# Exploring a nanobody interface with a DUF2249 protein

The target is a DUF2249 domain-containing protein from Actinomycetaceae: MSHECQCNNDDTVEETLDVLEIPHTVRHAAILGALAALPVNGSLLLKAPHMPNPLLSEVKDLEGEFNHEVVKDGPEHWLVRLRRAA

The starting binder is a nanobody: EVQLVESGGGLVQAGGSLRLSCAASGFTVKINPMTWYRQAPGKEREWVAAIFPGNMRLYADSVKGRFTISRDNSKNTVYLQMNSLKPEDTAVYYCNVVRFDDSGKLRHYWGQGTQVTVSS

Predicted structure:
């Protein structure tokens, strides 16, 4: 584990979930489970090699209310913040 | 069969430390979101910390900097290291996993809880 010294930053470093670190066969289930485990007003930053439109469609089926924001729109990767509103 | 068994709770003085364990069976902690919740008497259950695939971790603001969630995949166990404990940390602590059930729906599964009591 490489250690970068940013420990004095008062801003919370937003945790990033890199989809490529999750085995492909369980990737969508694991991400949907992670969203369902978020508290209300909690968020996670999803890192993906493409815009994750199929996953975003599946998020609509989760209990609760979620929204998303595209933080980085390619071209190397996408960063999409998913936030639990309810 | 999903089972979660919490342990490691007890009575501790303010400023002290405790380490909670959650032994899991029926699934692997490596690829499932694992969460600690707590519930004080007469209060709503409160989300505390979670660990996700890829070791992404989230903490409630009230415990950030004092609590650390971790896991040992070889023992299929999740831990909550609690330092600098305060009386307001007094609660029953529950381990939780979110998984698809047999009908294809996401469900929360809970352990029985372990009591943490922090005296002033």
């Amino acid at each position: 584990m490489s250690h970068e010294c940013q420990c004095n930053n008062d801003d919370t470093v937003e945790e990033t979930l890199d989809v490529l670190e999750i085995p492909h066969t369980v990737r969508h289930a694991a991400i949907l489970g992670a969203l369902a485990a978020l508290p209300v007003n909690g968020s996670l930053l999803l890192k993906a090699p493409h815009m994750p439109n199929p996953l975003l469609s599946e998020v609509k089926d989760l209990e609760g209310e979620f929204n998303h924001e595209v933080v980085k729109d390619g071209p190397e990767h996408w960063l999409v913040r998913l936030r639990r509103a309810a | 069969e999903v089972q979660l068994v919490e342990s490691g709770g007890g009575l501790v003085q303010a400023g002290g430390s405790l380490r909670l364990s959650c032994a899991a069976s029926g699934f692997t902690v490596k690829i499932n979101p694992m969460t600690w919740y707590r519930q004080a008497p007469g209060k709503e259950r409160e989300w505390v910390a979670a660990i996700f695939p890829g070791n992404m971790r989230l903490y409630a603001d009230s415990v950030k900097g004092r609590f650390t969630i971790s896991r040992d995949n070889s023992k299929n166990t999740v831990y909550l290291q609690m330092n600098s404990l305060k009386p307001e940390d007094t609660a029953v602590y529950y381990c939780n996993v979110v998984r698809f059930d047999d009908s294809g729906k996401l469900r929360h599964y809970w352990g029985q809880g372990t009591q943490v009591t922090v005296s002033s």

The target site includes a helical surface formed by Ala29, Ala30, Leu32, Gly33, Ala34, Ala36 and Ala37. Nearby lie nonpolar residues such as Leu17, Ile22, Val26 and Leu44, and the acidic Glu15, Asp18 and Glu21. The nanobody meets this site with its three binding loops, CDR1 to CDR3, and framework residue Trp47.

Numbering runs sequentially along each chain, without an antibody scheme. All structures and binding changes here are computed predictions, not experimental observations. Each step alters the current lead, the best design up to that point.

## Step 1: V98P

What happens when proline replaces Val98 in the binder's CDR3?

Prediction: The substitution is expected to enhance affinity, and the variant becomes the current lead.

Proline rests against the same target residues as valine, Gly33, Ala36 and Ala37, while binder Leu106 loses contact with target Leu32. The contacts do not explain the gain, though proline may stiffen the loop in a useful shape.

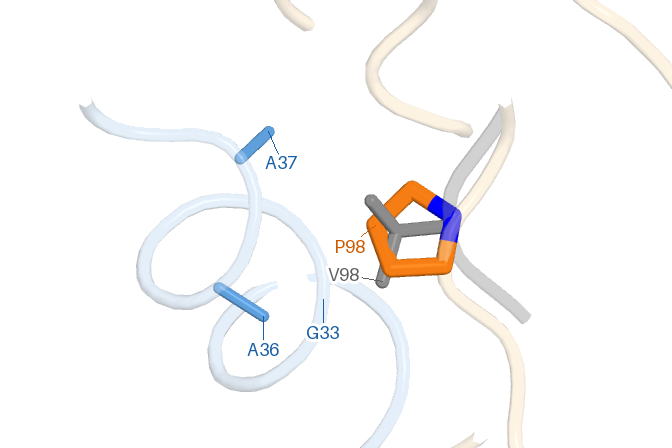
V98P, with the old side chain in gray, the new one in orange, and target Gly33, Ala36 and Ala37 in blue. Each close-up shows one of several predicted models, with close polar atoms joined by dashes; the text counts only contacts that most of the models share.

## Step 2: F100R

How does arginine fare in place of the binder's Phe100, also in CDR3?

Prediction: It is predicted to impair binding severely, so phenylalanine stays.

The ring lies against target Ala29 and Leu32, whereas arginine forms a salt bridge with target Glu58. An ion pair, which must compete with water, apparently cannot repay the lost hydrophobic packing.

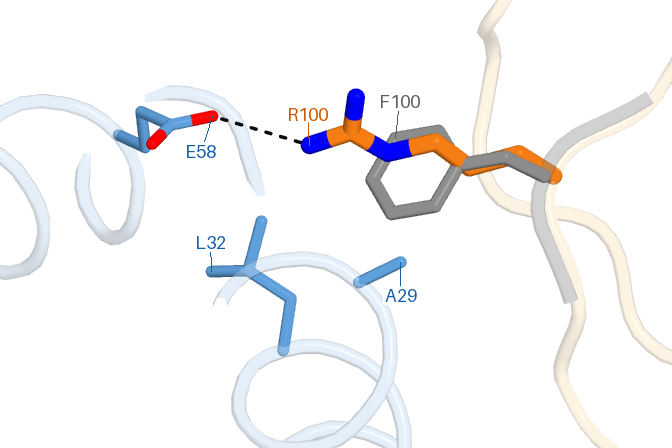
F100R with target Ala29, Leu32 and Glu58.

## Step 3: T35Y

What follows if the binder's Thr35, in CDR1, grows into tyrosine?

Prediction: The calculation strongly disfavors the change, and it is dropped.

Threonine only grazes target Ala37, and with tyrosine the complex cannot be modelled reliably. There may be too little room beside the helix for an aromatic ring.

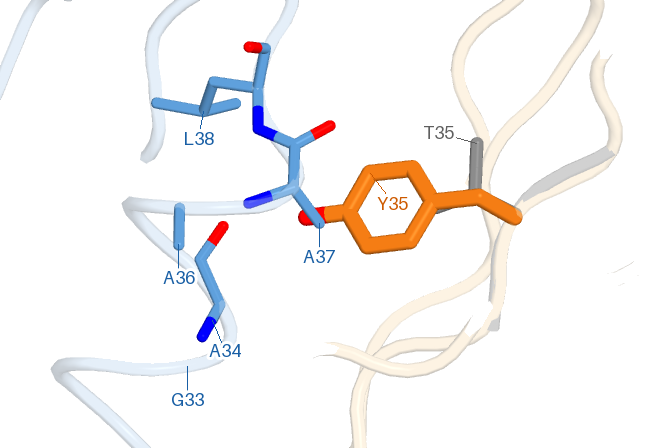
T35Y laid onto the earlier design's pose, with target Gly33, Ala34, Ala36, Ala37 and Leu38.

## Step 4: F100N

What does a small, neutral asparagine do at binder position 100?

Prediction: Affinity is expected to fall sharply, and the current lead stands.

Phenylalanine covers target Ala29 and Leu32, but the asparagine variant has no dependable binding arrangement. As with arginine, a polar group seems a poor match for this nonpolar patch.

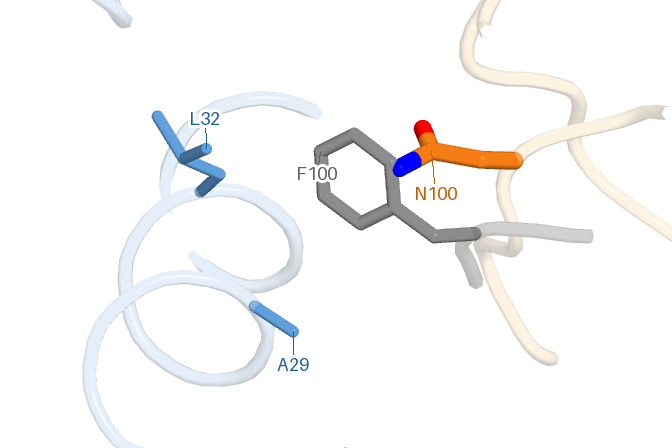
F100N with target Ala29 and Leu32.

## Step 5: T35S

Serine keeps the hydroxyl of binder Thr35 but lacks its methyl group. Does that matter?

Prediction: The substitution is predicted to impair binding greatly, so Thr35 remains.

The light contact with target Ala37 gives way to an uncertain placement of the whole binder. So slight a contact hardly explains the loss; threonine's branched shape may also support the nanobody's own structure.

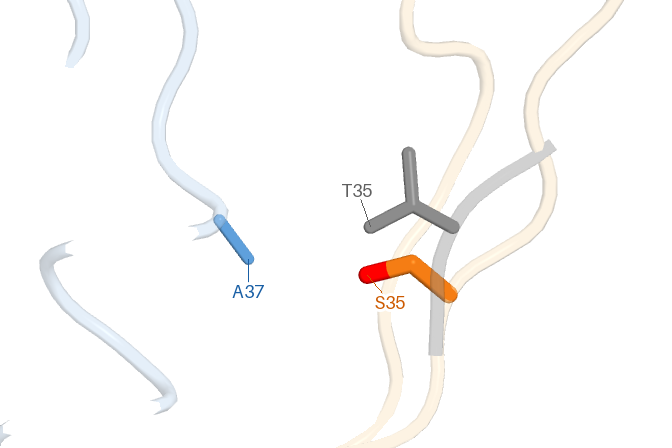
T35S with target Ala37.

## Step 6: I31Y

What is the effect of tyrosine in place of Ile31 in the binder's CDR1?

Prediction: Binding is predicted to improve, and I31Y joins V98P in the current lead.

Isoleucine merely brushes target Pro23, Val26 and Ala30, while tyrosine settles against Pro23 and Val26. Aromatic rings often pack well with proline, which may account for the gain. Elsewhere, binder Pro53 gains contact with target Ile22, and binder Phe52 loses target Leu38.

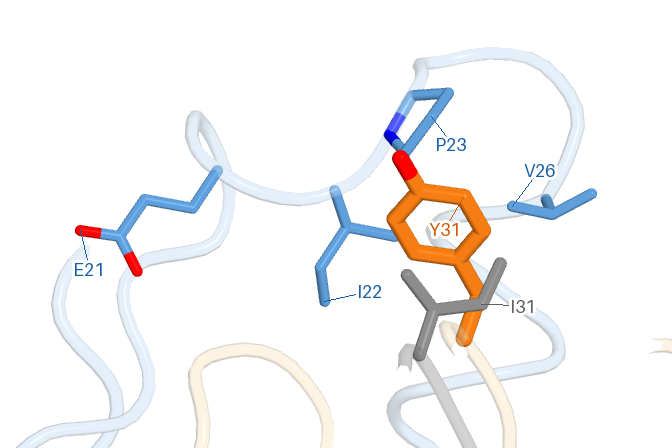
I31Y with target Glu21, Ile22, Pro23 and Val26.

## Step 7: G54L

Gly54 in the binder's CDR2 has no side chain. What if it becomes leucine?

Prediction: Expected affinity is about the same, so the substitution is not kept at this step.

Glycine scarcely reaches target Glu21, whereas leucine lies against Leu17, Glu21 and Ile22. Binder Phe52 also picks up target Leu38 and Leu44, and binder Pro53 picks up target Ala30. The added packing may be offset by losing glycine's backbone freedom.

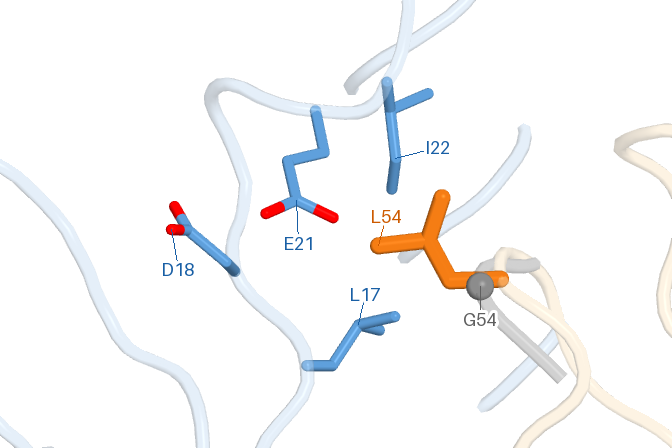
G54L with target Leu17, Asp18, Glu21 and Ile22.

## Step 8: L106W

How does the binder respond when CDR3 Leu106 becomes tryptophan?

Prediction: This is expected to reduce affinity markedly, and leucine is retained.

Tryptophan keeps leucine's contacts with target Leu32 and Leu62 and adds Gly33. However, binder Phe100 loses target Ala29, and binder His108 loses target Ala36. The bulky ring seems to gain its place at its neighbors' expense.

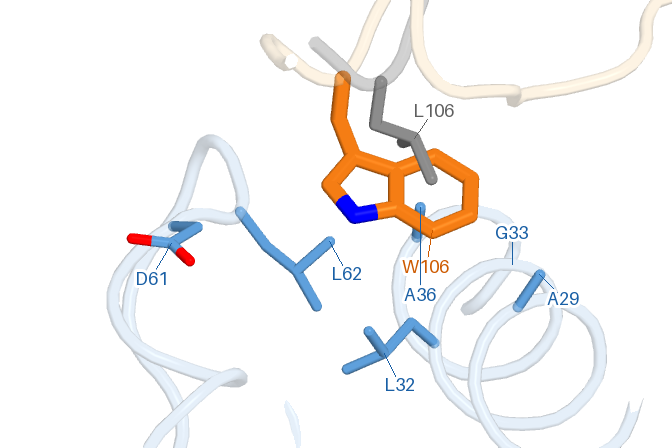
L106W with target residues including Ala29, Leu32, Gly33, Ala36 and Leu62.

## Step 9: F100W

What comes of exchanging binder Phe100 for another aromatic residue, tryptophan?

Prediction: The exchange is heavily disfavored by the calculation and is discarded.

Tryptophan holds target Leu32 but loses Ala29, although binder Met56 gains target Thr16 and Leu17. Taken with arginine and asparagine, this suggests that position 100 needs both nonpolar character and a shape close to phenylalanine's.

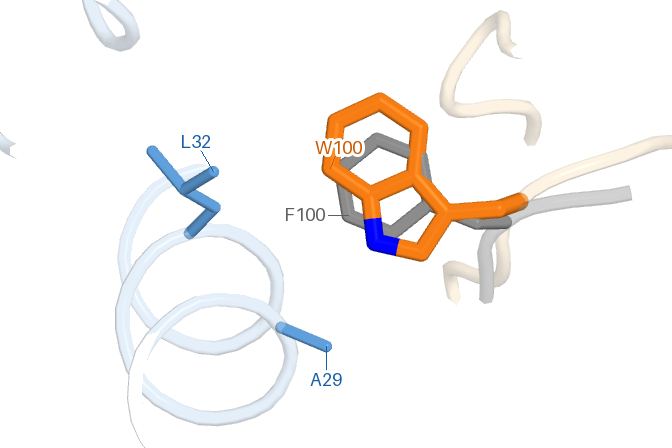
F100W with target Ala29 and Leu32.

## Step 10: G54L/M56L/R57K/K105R

What happens when G54L is combined with M56L and R57K in the binder's CDR2 and K105R in CDR3?

Prediction: The combination is predicted to improve binding, and all four substitutions enter the current lead.

Where glycine only skims target Glu21, Leu54 meets Leu17, Asp18, Glu21 and Ile22. Leu56 keeps methionine's contact with target Glu15 but gives up Leu44, while binder Phe52 gains target Leu38 and Leu44. Lys57 loses arginine's faint touch on target Glu15, and neither residue at binder position 105 engages the target steadily. G54L alone makes little difference, so the credit belongs to the set.

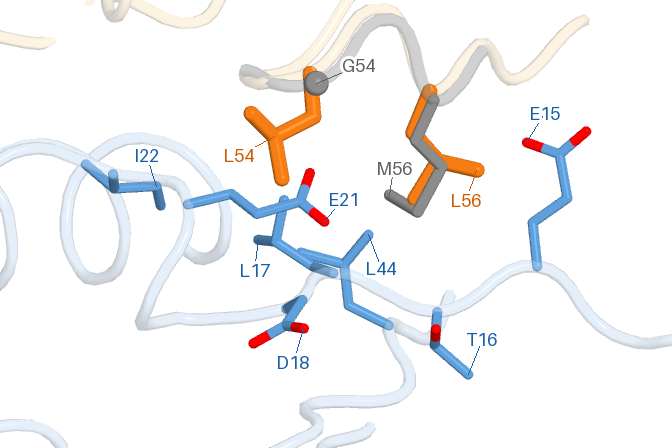
M56L and G54L with target residues including Glu15, Leu17, Asp18, Glu21, Ile22 and Leu44.

## Step 11: T35H/F52Y/L54Q/L56F

How does histidine at binder position 35 fare alongside tyrosine, glutamine and phenylalanine at CDR2 positions 52, 54 and 56?

Prediction: A large loss of affinity is expected, and none of these is carried forward.

In the current lead, Phe52, Leu54 and Leu56 cover target residues including Ala34, Leu17 and Glu15, respectively, and Thr35 sits near target Ala37. The variant cannot be placed with confidence. Histidine is a suspect, given the other results at position 35, but its effect is not isolated.

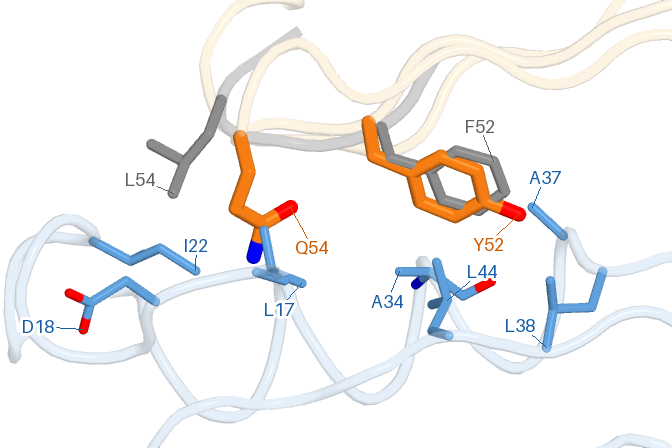
F52Y and L54Q laid onto the earlier design's pose, with target residues including Leu17, Ile22, Ala34, Leu38 and Leu44.

## Step 12: T35Y

Does tyrosine at binder position 35 behave differently now that CDR1 and CDR2 have changed?

Prediction: It is again strongly disfavored by the calculation, and threonine stays.

In place of threonine's glancing contact with target Ala37, there is once more no trustworthy model of the complex. The intervening substitutions apparently do not help accommodate the ring.

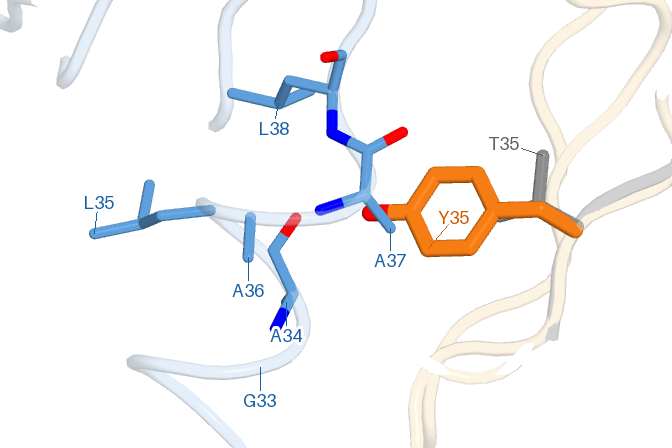
T35Y laid onto the earlier design's pose, with target Gly33 through Leu38.

## Step 13: T35G

What if glycine removes the side chain of binder Thr35 altogether?

Prediction: Binding is predicted to be much weaker, leaving the current lead unchanged.

Glycine has no side chain to offer target Ala37, and the binder's position becomes uncertain. Since both larger and smaller residues fare badly, threonine probably supplies a specific fit that its modest target contact conceals.

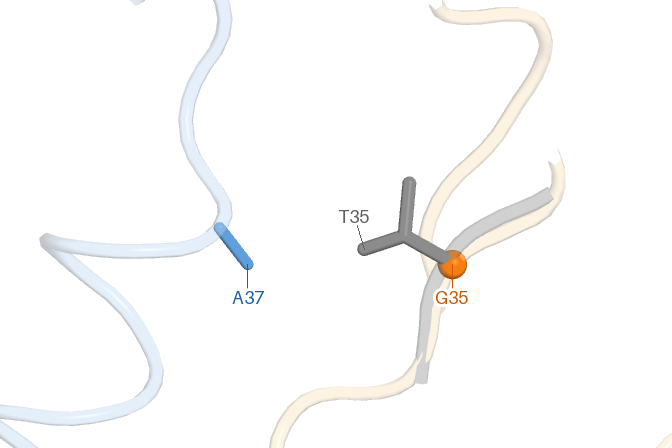
T35G laid onto the earlier design's pose, with target Ala37.

## Step 14: L54E

How does glutamate compare with leucine at position 54 in the binder's CDR2?

Prediction: It is expected to reduce affinity substantially, so Leu54 is kept.

Glutamate still touches target Leu17 and Glu21 but loses Asp18 and Ile22, and it brings a negative charge close to that of Glu21. Repulsion and lost packing likely outweigh the new contacts of binder Phe52 with target Ala37 and binder Leu56 with target Leu44.

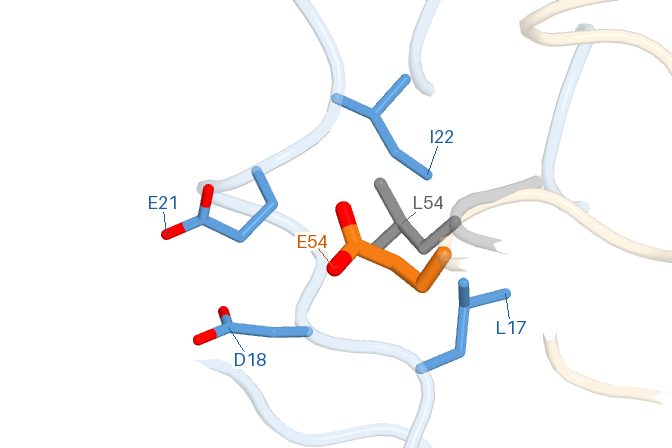
L54E with target Leu17, Asp18, Glu21 and Ile22.

## Step 15: F52Y

What does adding a hydroxyl to the binder's Phe52 do on its own?

Prediction: Computed binding is essentially unchanged, and phenylalanine remains.

Tyrosine preserves the contacts with target Ala34, Leu38 and Leu44, adding packing against Ala37 and a hydrogen bond to its backbone. That bond may only repay the cost of taking the hydroxyl out of water.

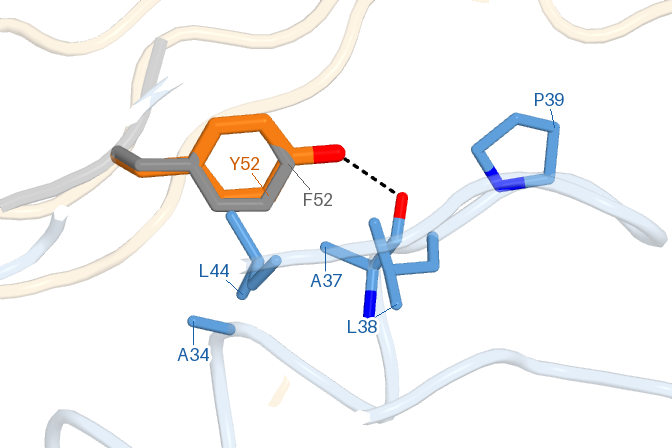
F52Y with target Ala34, Ala37, Leu38, Pro39 and Leu44.

## Step 16: Y31W/L54F/L58A/H108N

What results from enlarging binder residues 31 and 54 while shrinking Leu58 in CDR2 and His108 in CDR3?

Prediction: Together these substitutions are predicted to impair binding severely, and all are set aside.

Beforehand, Tyr31 lies against target Ile22, Pro23 and Val26, and Leu54 against the patch around target Leu17. Binder Leu58 brushes target Leu38 and Ser43, and binder His108 meets target Ala36. Afterward no reliable arrangement emerges, so the loss cannot be traced to any one change.

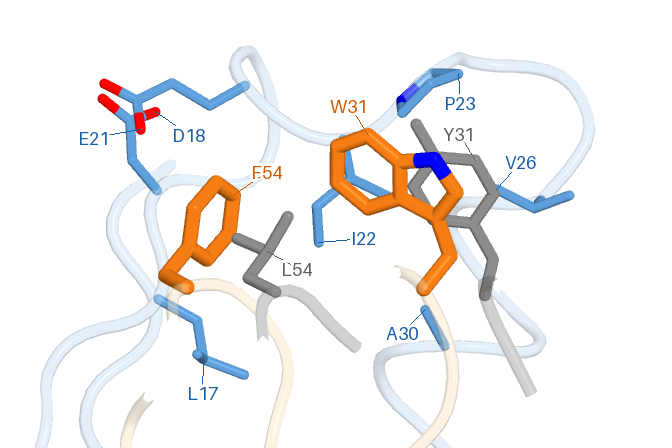
Y31W and L54F laid onto the earlier design's pose, with target residues including Leu17, Ile22, Pro23 and Val26.

## Step 17: P33A

What happens when alanine replaces Pro33 in the binder's CDR1?

Prediction: The calculation favors alanine, which becomes part of the current lead.

Proline contacts target Gly33, Ala34 and Ala37, while alanine keeps only Ala34. Contacts alone do not explain the gain. A smaller residue with a less constrained backbone may let the surrounding side chains settle better on the helix.

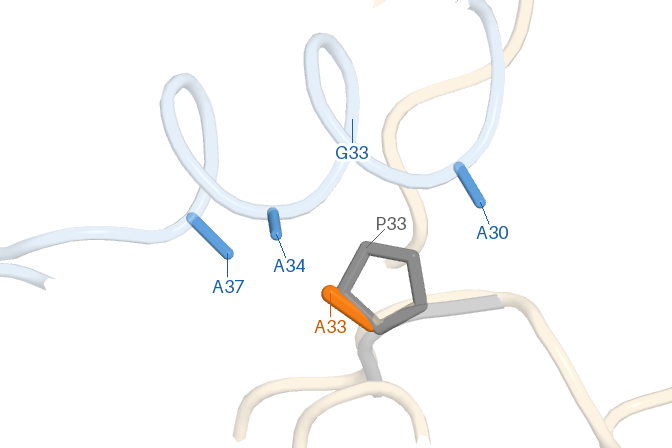
P33A with target Ala30, Gly33, Ala34 and Ala37.

## Step 18: P53R

What is the effect of arginine in place of Pro53 in the binder's CDR2?

Prediction: Affinity is expected to drop steeply, so proline stays.

Proline lightly touches target Leu17, Ile22, Ala30 and Ala34, and the arginine variant has no well-defined position on the target. A long, charged side chain is probably hard to accommodate among these nonpolar residues, and proline may also shape the loop.

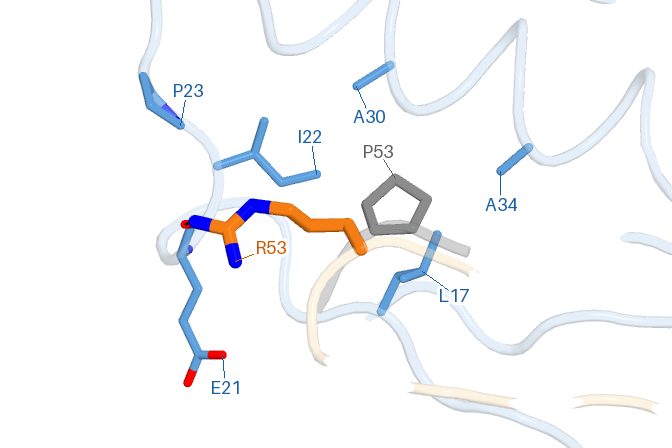
P53R with target residues including Leu17, Ile22, Ala30 and Ala34.

## The resulting design

The best design carries I31Y/P33A/G54L/M56L/R57K/V98P/K105R. It is predicted to bind far better than the starting nanobody, and its interface is modelled with confidence.

Its sequence is: EVQLVESGGGLVQAGGSLRLSCAASGFTVKYNAMTWYRQAPGKEREWVAAIFPLNLKLYADSVKGRFTISRDNSKNTVYLQMNSLKPEDTAVYYCNVPRFDDSGRLRHYWGQGTQVTVSS

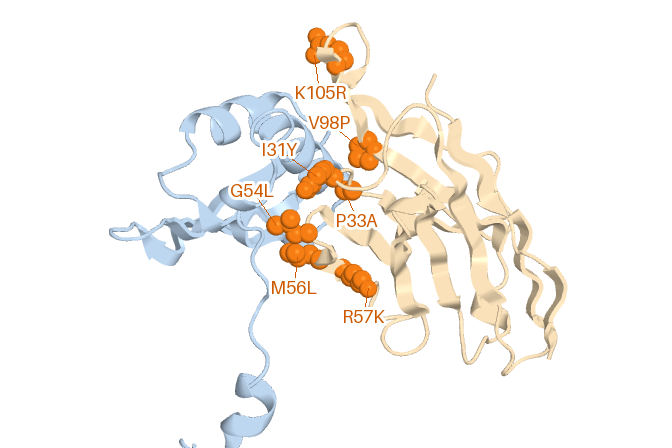
The whole final complex, with the target in pale blue, the binder in pale orange, and side chains that differ from the start as orange spheres.

## What this target wants from a binder

The predictions favor a largely nonpolar surface with compact residues facing the target helix. Binder Ala33 sits on target Ala34, and binder Pro98 on target Gly33 and Ala36. Threonine is preferred at binder position 35 over every alternative tried.

Around these, the predictions favor larger side chains of the right shape. In CDR1, Tyr31 covers target Ile22, Pro23 and Val26. In CDR2, phenylalanine or tyrosine at position 52 spans target Ala34, Ala37, Leu38 and Leu44. Leucines at 54 and 56, favored as part of a set, line the target loop around Leu17. In CDR3, Phe100 fits target Ala29 and Leu32, Leu106 meets target Leu62, and His108 meets target Ala36. Framework Trp47, never varied, rests on target Pro39 and hydrogen bonds to the backbone of target Ala37.

The predictions argue against polar residues at binder position 100, tryptophan at 100 or 106, arginine at 53, and a negative charge at 54 beside target Glu21. Extra contacts alone are no guarantee of better predicted binding: side chains appear to do best when they fit without disturbing their neighbors.